# Fitting a nanobody to a Ruminococcus helix-turn-helix regulator

How do you cover a hydrophobic patch that has charged side chains around it? Burying nonpolar surface is favorable, but a glutamate or lysine that loses its water needs a polar partner in return. That is the problem at this mostly helical site on a helix-turn-helix transcriptional regulator from Ruminococcus. All structures and binding effects here are inferred by computation, not measured.

Target: MKQTGLESISKAAGVSSQHLCRLFRQTLNCRPMEYITKRNIQAAKMLLAETQKTIDQIAGETGFCDSSYFCKIFQRFESITPSQFRSIEQAL

Starting nanobody: QVQLQESGGGLVQAGGSLRLSCAASGGTISNYILAWFRQAPGKAREFAAGISSTGSRTDYEDSVKGRFTISRDNAKNTMYLQMNSLKPEDTAVYYCAAVPYYKVSDYRSESSYDYWGKGTQVTVSS

The predicted pose of the binder on its target:
């Protein structure tokens, strides 16, 4: 899916920005190619394991539109939340 | 379903070094916590070293700390154990073990691990 202007999507649906972000989460279109999303999740795993950056910082640095979406997509790919992953990886 | 195979064991004199390898097939190790366990003759299998799925964290049993180094190369789908300053009490069969990181509860416990290699013998002579 290509990222068209917010104007056409918002006007067509008559929705708030929060609702529009939820629609992007449902389709994974914040990053439209799944291979790019997988790469971004792998980068997030490294940041979670190696740093103390917040979940919000990691979401932004790895190309996710907000931290709620990041957590949902991370859990979809990794089966656990970013915080749980950090806990497991740093407990060693 | 990942399959593990150890190599690099053998006979070495005390004070010597060996490097063990654990090659994985049938799946990538990138989502697995990995560990080396060892079993000395007549003893229970015990944790020796462990490494997180990203490789950023490692842990060692006290008796090997400072002498053994665990590492992983996810691109080669392989884990390693560099063993330096070997002692006769390091004589054991060494096993590599793997568990998906989301399943682990106690990474030092052998019961936490789903997949095991067949083991490689390390013998350290006086």
């Amino acid at each position: 899916m290509k990222q068209t202007g917010l104007e056409s999507i918002s006007k067509a649906a008559g929705v708030s920005s929060q609702h529009l972000c939820r629609l992007f989460r449902q389709t994974l279109n914040c990053r439209p190619m799944e291979y790019i999303t997988k790469r971004n999740i792998q980068a997030a795993k490294m940041l979670l394991a190696e740093t103390q950056k917040t979940i919000d910082q990691i979401a932004g640095e790895t190309g996710f539109c907000d931290s709620s979406y990041f957590c949902k997509i991370f859990q979809r790919f990794e089966s656990i939340t970013p915080s749980q992953f950090r806990s497991i990886e740093q407990a060693l | 379903q990942v399959q593990l195979q150890e190599s690099g064991g053998g006979l070495v004199q005390a004070g010597g070094s060996l490097r063990l390898s654990c090659a994985a097939s049938g799946g990538t190790i990138s989502n697995y916590i990995l560990a080396w366990f060892r079993q000395a003759p007549g003893k229970a299998r015990e944790f020796a070293a462990g490494i997180s799925s990203t490789g950023s964290r490692t842990d060692y049993e006290d008796s090997v700390k400072g002498r053994f180094t665990i590492s992983r190369d996810n691109a080669k789908n392989t884990m390693y154990l560099q063993m330096n300053s070997l002692k006769p009490e390091d004589t054991a069969v060494y096993y590599c073990a793997a568990v998906p990181y989301y399943k682990v509860s106690d990474y030092r416990s052998e019961s936490s691990y789903d997949y095991w290699g067949k083991g490689t013998q390390v013998t350290v002579s006086s």

Numbering is sequential along each chain, not by an antibody scheme. Initially, the binder's Ser52, Ser53 and Thr54 in CDR2 hydrogen-bond to target Glu89. Asn31 in CDR1 bonds to target Lys45, and Tyr101 in CDR3 lies against target Glu78, Ile80 and Phe85.

Every swap is in the binder. Each variant is built from and compared with the incumbent, the best design so far.

## Threonine 54 to glycine

This CDR2 swap is predicted to be harmful and is dropped. Thr54 rests against target Met46 and Ala49 while hydrogen-bonding to Glu89. The variant has no reliable modelled pose, but glycine plausibly sacrifices that packing and loosens the loop.

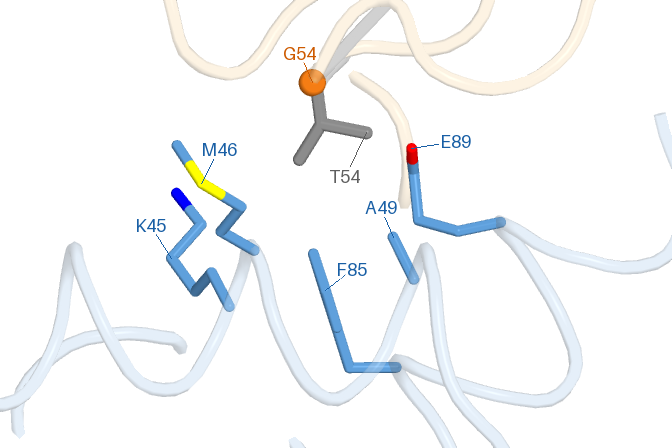
Threonine 54 to glycine near target Met46, Ala49 and Glu89, with the old side chain gray, the new one orange and target residues blue. Here and below, any dashes link polar atoms that lie close in one sampled model; the description keeps to bonds found in a majority of the models.

## Isoleucine 33 to tryptophan, glycine 50 to asparagine, tyrosine 101 to leucine

These swaps, one per CDR, are predicted to be harmless but no improvement, so the incumbent stays. Trp33 packs against target Ile88 and Glu89 and bonds to the latter, where isoleucine only grazes them. Asn50 finds no lasting partner. Leu101 gives up the hydrogen bonds to target Glu78 but covers Ile80, Phe85 and Ile88. Gains and losses may cancel.

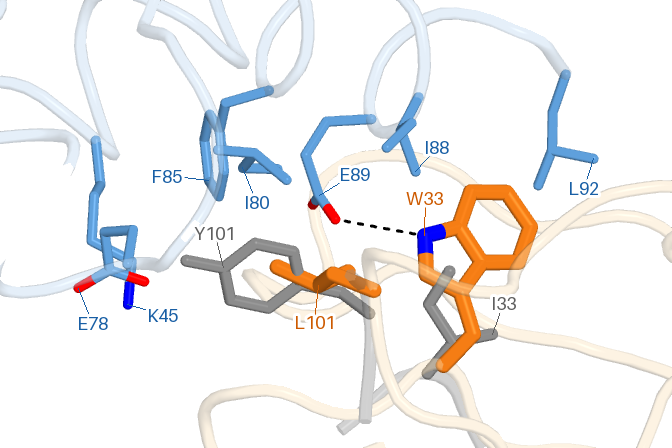
Tyrosine 101 to leucine and isoleucine 33 to tryptophan, with target Glu78, Phe85, Ile88 and Glu89.

## Asparagine 31 to arginine

Arginine at this CDR1 position is predicted to be helpful, and the variant becomes the incumbent. A hydrogen bond to target Lys45 gives way to a salt bridge with Glu78 and a bond to the Phe77 backbone. The long, positive side chain probably suits this acidic edge better than a short amide.

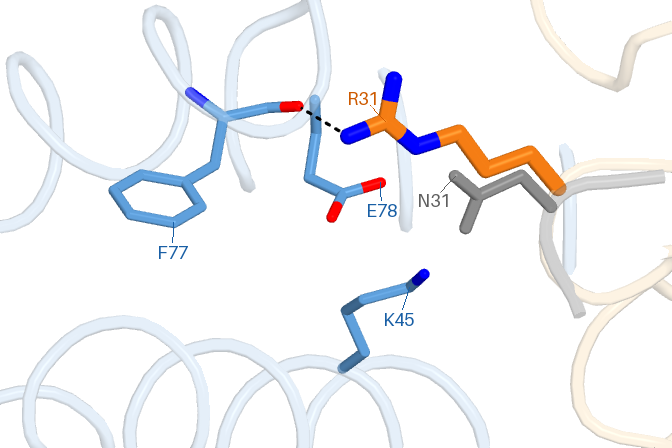
Asparagine 31 to arginine, with target Lys45, Phe77 and Glu78.

## Serine 30 to tyrosine, threonine 54 to arginine, serine 56 to valine

This CDR1 and CDR2 combination is predicted to be severely damaging and is discarded. No dependable pose emerges. In the incumbent, Thr54 nestles among target Lys45, Met46, Ala49 and Phe85, where arginine may not fit, although the other swaps could contribute.

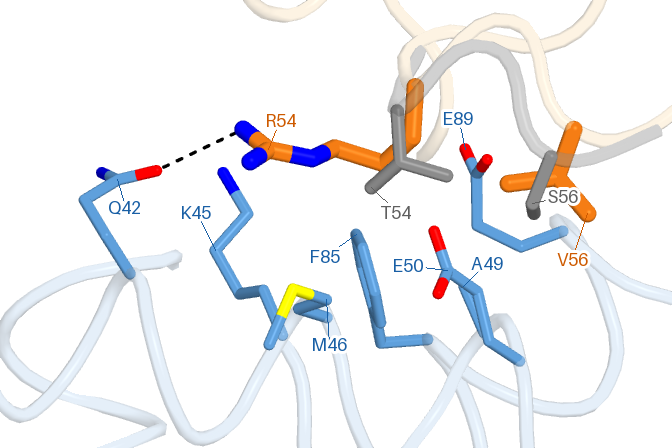
Threonine 54 to arginine and serine 56 to valine, with target Lys45, Met46, Ala49 and Glu50.

## Serine 52 to threonine

The extra methyl group in CDR2 is predicted to be tolerated, with no gain, so serine stays. Thr52 contacts target Glu89 and Leu92 but lacks serine's hydrogen bond to Glu89. A little packing apparently makes up for that bond.

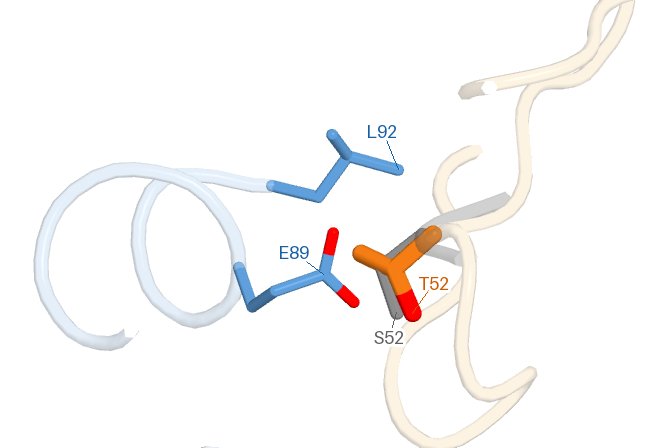
Serine 52 to threonine, with target Glu89 and Leu92.

## Arginine 57 to asparagine, aspartate 59 to lysine

This CDR2 pair is predicted to be advantageous and carries forward. Whereas Arg57 leans on target Gln90 and Leu92, Asn57 hydrogen-bonds to the target backbone at Ala49 and Glu89. Lys59 packs against target Leu92, which aspartate hardly reaches, and binder Ser56 gains a bond to target Glu50. The compact amide may seat the loop better, but neither swap is tested alone.

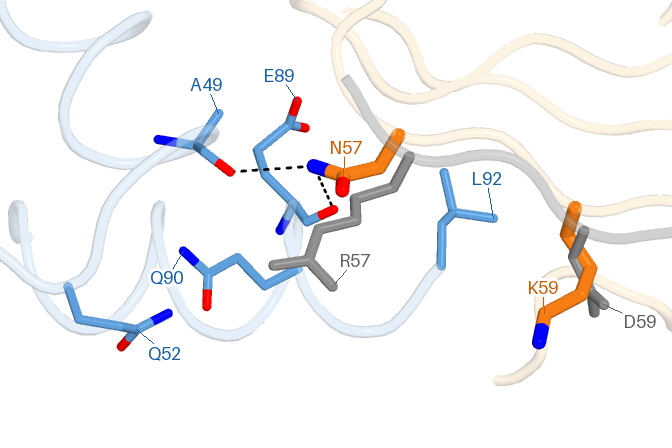
Arginine 57 to asparagine and aspartate 59 to lysine, with target Ala49, Glu89, Gln90 and Leu92.

## Serine 30 to glutamate, serine 56 to tyrosine, tyrosine 101 to leucine

Together these swaps are predicted to be helpful, and all three join the incumbent. In CDR1, Glu30 turns a marginal contact with target Lys45 into a salt bridge and bonds to Gln42, though it approaches the like-charged Glu78. In CDR2, Tyr56 loses a hydrogen bond to target Glu50 but covers both Ala49 and Glu50.

In CDR3, Leu101 keeps the packing against target Ile80 and Phe85 without tyrosine's bonds to Glu78, and binder Val104 reaches target Ile88. Charge pairing and nonpolar burial could both contribute.

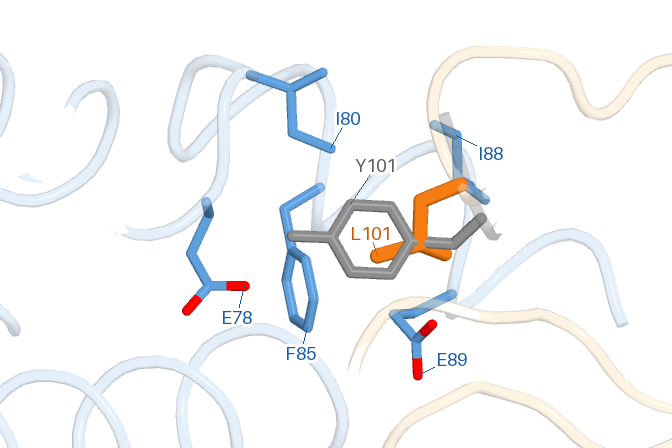
Tyrosine 101 to leucine, with target Glu78, Ile80, Phe85 and Ile88.

## Serine 52 to methionine, tyrosine 56 to serine, leucine 101 to asparagine

The variant is predicted to be very harmful and is set aside. Met52 cannot keep serine's hydrogen bond to target Glu89, while Ser56 recovers its bond to target Glu50 but leaves Ala49. Asn101 only skims target Ile80 and Phe85. A polar amide is probably a poor cover for that hydrophobic patch, though the blame may be shared.

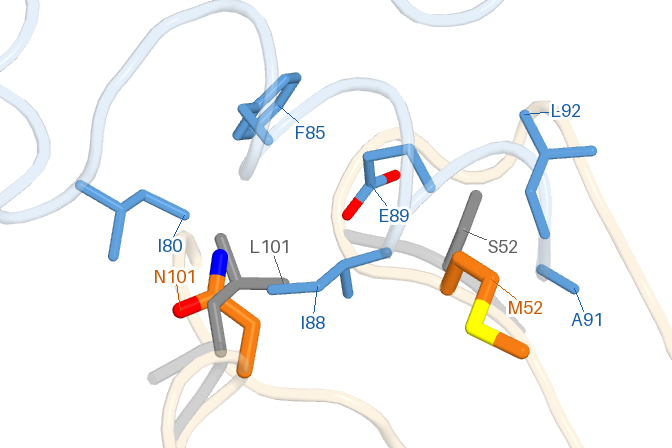
Leucine 101 to asparagine and serine 52 to methionine, with target Ile80, Phe85 and Glu89.

## Arginine 31 to threonine, asparagine 57 to arginine, leucine 101 to tyrosine

This set is predicted to be strongly damaging, so the incumbent stands. Thr31 loses arginine's links to target Phe77 and Glu78, and Arg57 forfeits the backbone bond to target Glu89. The salt bridge from binder Glu30 to target Lys45 also goes. Tyr101 regains its bonds to target Glu78, apparently too little to compensate.

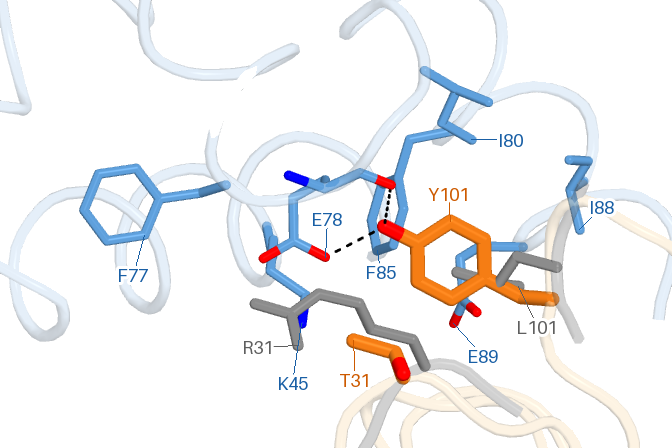
Leucine 101 to tyrosine and arginine 31 to threonine, with target Phe77, Glu78, Ile80 and Phe85.

## Serine 52 to methionine

Alone, this swap is predicted to be harmful and is not kept. Met52 spreads over target Ile88, Glu89 and Leu92 but loses the hydrogen bond to Glu89, and binder Tyr56 slips off target Ala49. Since threonine loses the same bond without penalty, bulk is the likelier problem.

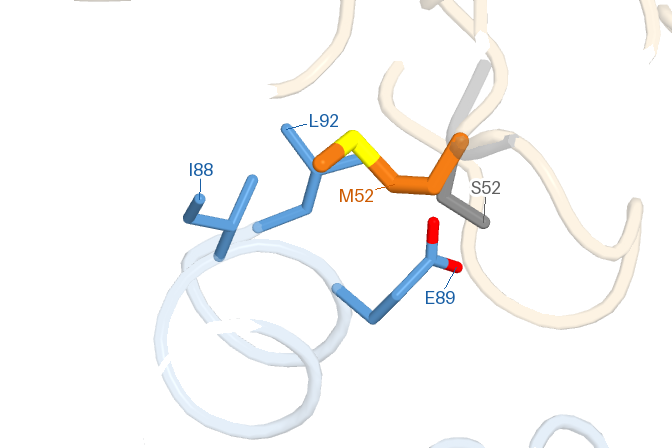
Serine 52 to methionine, with target Ile88, Glu89 and Leu92.

## Isoleucine 51 to arginine, lysine 59 to arginine

The two CDR2 arginines are predicted to be highly damaging and are dropped. Position 51 hardly meets target Leu92 either way, while Arg59 keeps its Leu92 contact and adds a bond to that residue's backbone. Binder Glu30 disengages from target Gln42 and Lys45. These contacts do not readily explain so large a loss; replacing a hydrophobic residue at 51 may disturb the loop's support.

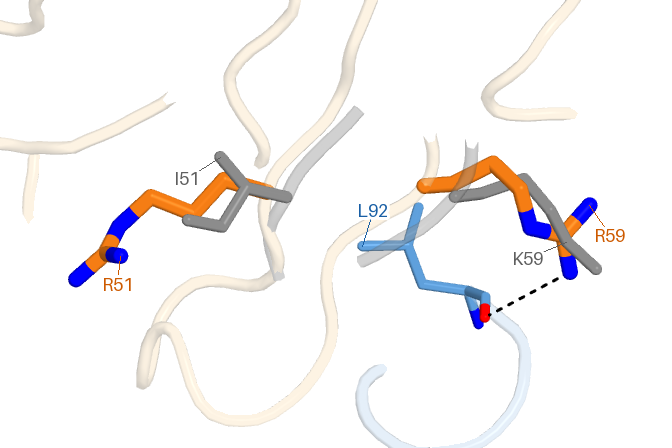
Lysine 59 to arginine and isoleucine 51 to arginine, with target Leu92.

## Tyrosine 56 to lysine

Lysine here is predicted to be harmless but no better, leaving tyrosine in place. Lys56 preserves the packing against target Ala49 and Glu50, reaches Met46 and forms a salt bridge with Glu50. The cost of partly dehydrating the charges may offset their attraction.

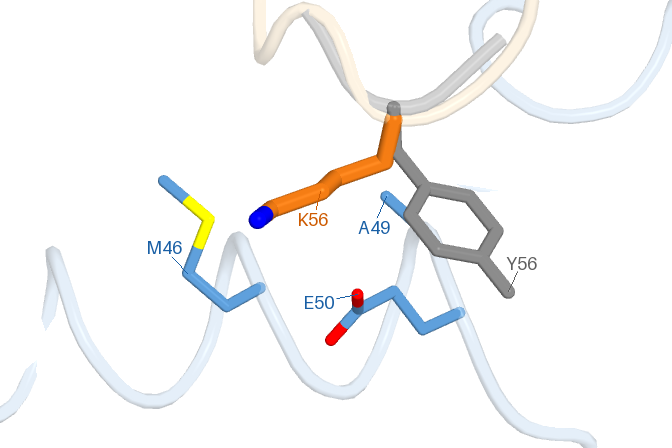
Tyrosine 56 to lysine, with target Met46, Ala49 and Glu50.

## Serine 53 to phenylalanine, asparagine 57 to glutamine, lysine 59 to arginine

These CDR2 swaps are predicted to be severely harmful, and none is retained. The variant cannot be placed reliably on the target. Ser53 and Asn57 both bond to target Glu89 in the incumbent, so a large ring and a longer amide might disrupt that close arrangement.

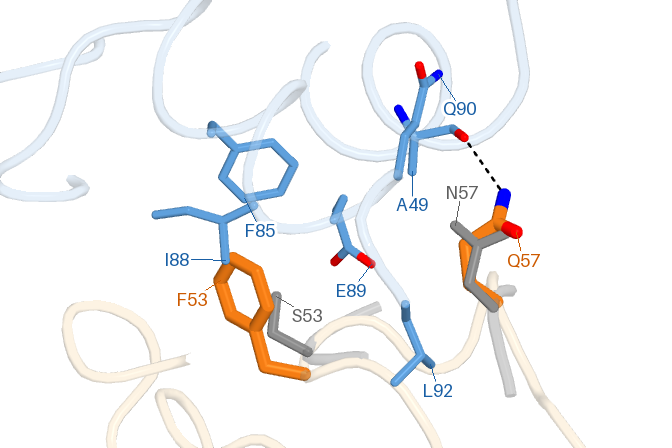
Asparagine 57 to glutamine and serine 53 to phenylalanine, with target Ala49, Phe85 and Glu89.

## Serine 52 to aspartate

Aspartate is predicted to be very damaging here, and serine remains. There is no trustworthy pose to inspect. A likely cause is that a hydrogen-bond donor to target Glu89 becomes a negative charge right beside it.

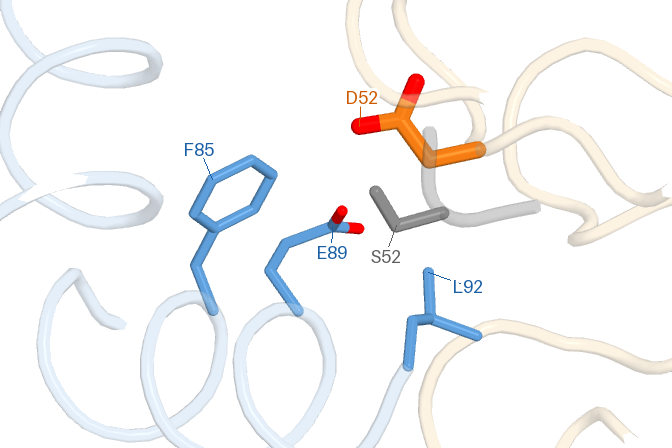
Serine 52 to aspartate, with target Phe85, Glu89 and Leu92.

## Isoleucine 51 to tyrosine, serine 52 to arginine, serine 53 to threonine

This run of CDR2 swaps is predicted to be strongly harmful and is rejected. The binding pose is uncertain. Arginine could in principle pair with target Glu89, but enlarging three consecutive residues probably crowds the spot where the two serines bond to it.

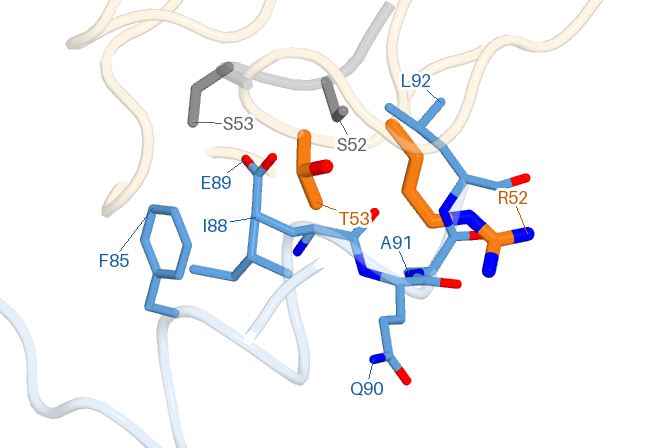
Serine 52 to arginine and serine 53 to threonine, overlaid on the incumbent's pose near target Phe85, Ile88, Glu89 and Leu92.

## Glycine 50 to alanine, serine 53 to aspartate, tyrosine 56 to phenylalanine

This CDR2 variant is predicted to be advantageous and takes over as incumbent. Ala50, like glycine, only brushes target Leu92, and Phe56 keeps tyrosine's contacts with target Ala49 and Glu50. Asp53 loses the side-chain bond to target Glu89 but retains the backbone one, packs against Phe85 and forms a salt bridge with Lys45, which binder Glu30 releases. Binder Thr54 and Asn57 both engage target Glu89 further.

Pairing with target Lys45 may offset Asp53's closeness to the target's Glu78 and Glu89, but no swap can be credited separately.

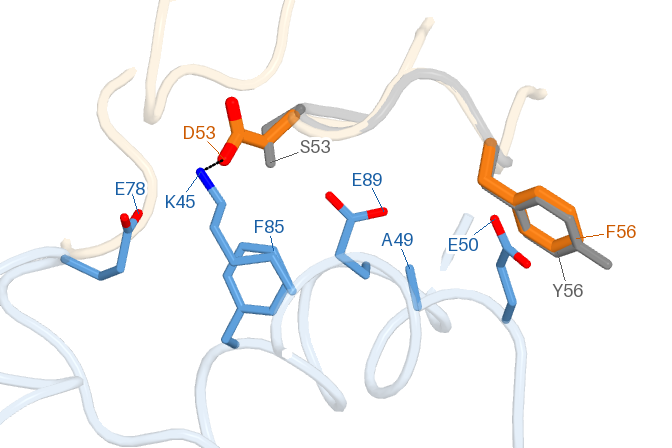
Serine 53 to aspartate and tyrosine 56 to phenylalanine, with target Lys45, Ala49, Glu50 and Glu89.

## Serine 52 to histidine, tyrosine 107 to isoleucine

The pair is predicted to be highly damaging, and the incumbent holds. His52 bonds to the backbone of target Ile88 instead of to Glu89, while binder Thr54 and Asn57 each lose a contact with that glutamate. In CDR3, Ile107 keeps target Leu92 but loses Ala91. Crowding at 52 fits the earlier variants, though the smaller residue at 107 may also matter.

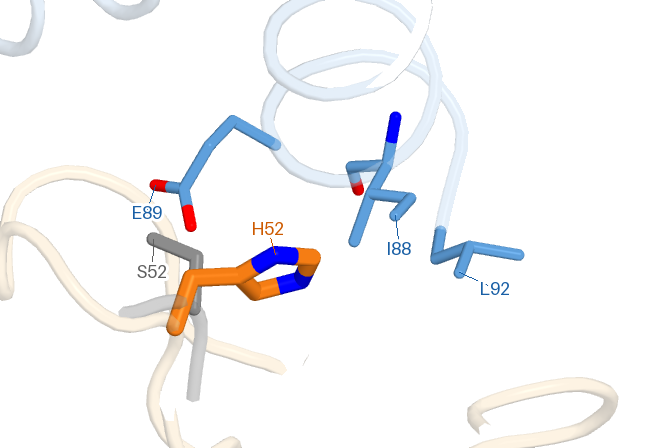
Serine 52 to histidine, with target Ile88, Glu89 and Leu92.

## What this target wants from a binder

The best design carries Glu30, Arg31, Ala50, Asp53, Phe56, Asn57, Lys59 and Leu101. It is predicted to be far better than the start, with a confidently modelled interface.

Final nanobody: QVQLQESGGGLVQAGGSLRLSCAASGGTIERYILAWFRQAPGKAREFAAAISDTGFNTKYEDSVKGRFTISRDNAKNTMYLQMNSLKPEDTAVYYCAAVPLYKVSDYRSESSYDYWGKGTQVTVSS

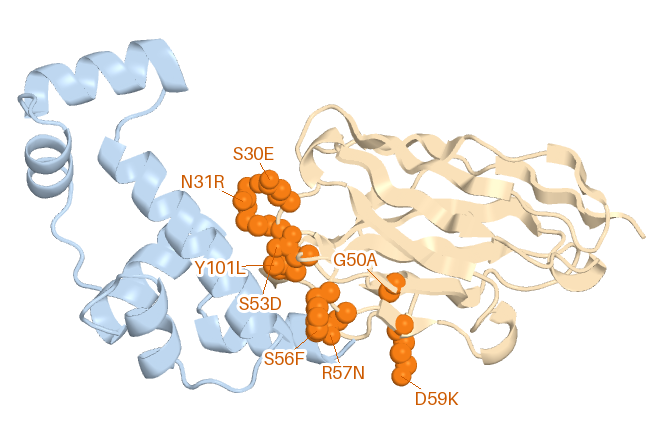
The final complex, with the target pale blue, the binder pale orange and side chains that differ from the start as orange spheres.

The predictions favor a compact, polar CDR2 around target Glu89: serine or threonine at binder position 52, threonine at 54 and, from combined swaps, asparagine at 57. They also favor partners for the target's nearby charges. Binder Arg31 helps on its own and sits against target Glu78, although the final model shows packing there without the salt bridge. An acidic residue facing target Lys45, at binder position 30 or 53, features in two improved combinations.

For the nonpolar surface, the favored design puts binder Leu101 over target Ile80, Phe85 and Ile88, binder Ile33 and Val104 against target Ile88, and binder Tyr107 over target Ala91 and Leu92. Binder position 56 is more permissive, accepting an aromatic ring or lysine across target Ala49 and Glu50.

The predictions argue against bulk or negative charge at binder position 52 and against glycine at 54. Less directly, combined swaps warn against large residues at 53 or 54, replacing Ile51, and a small polar residue at 101.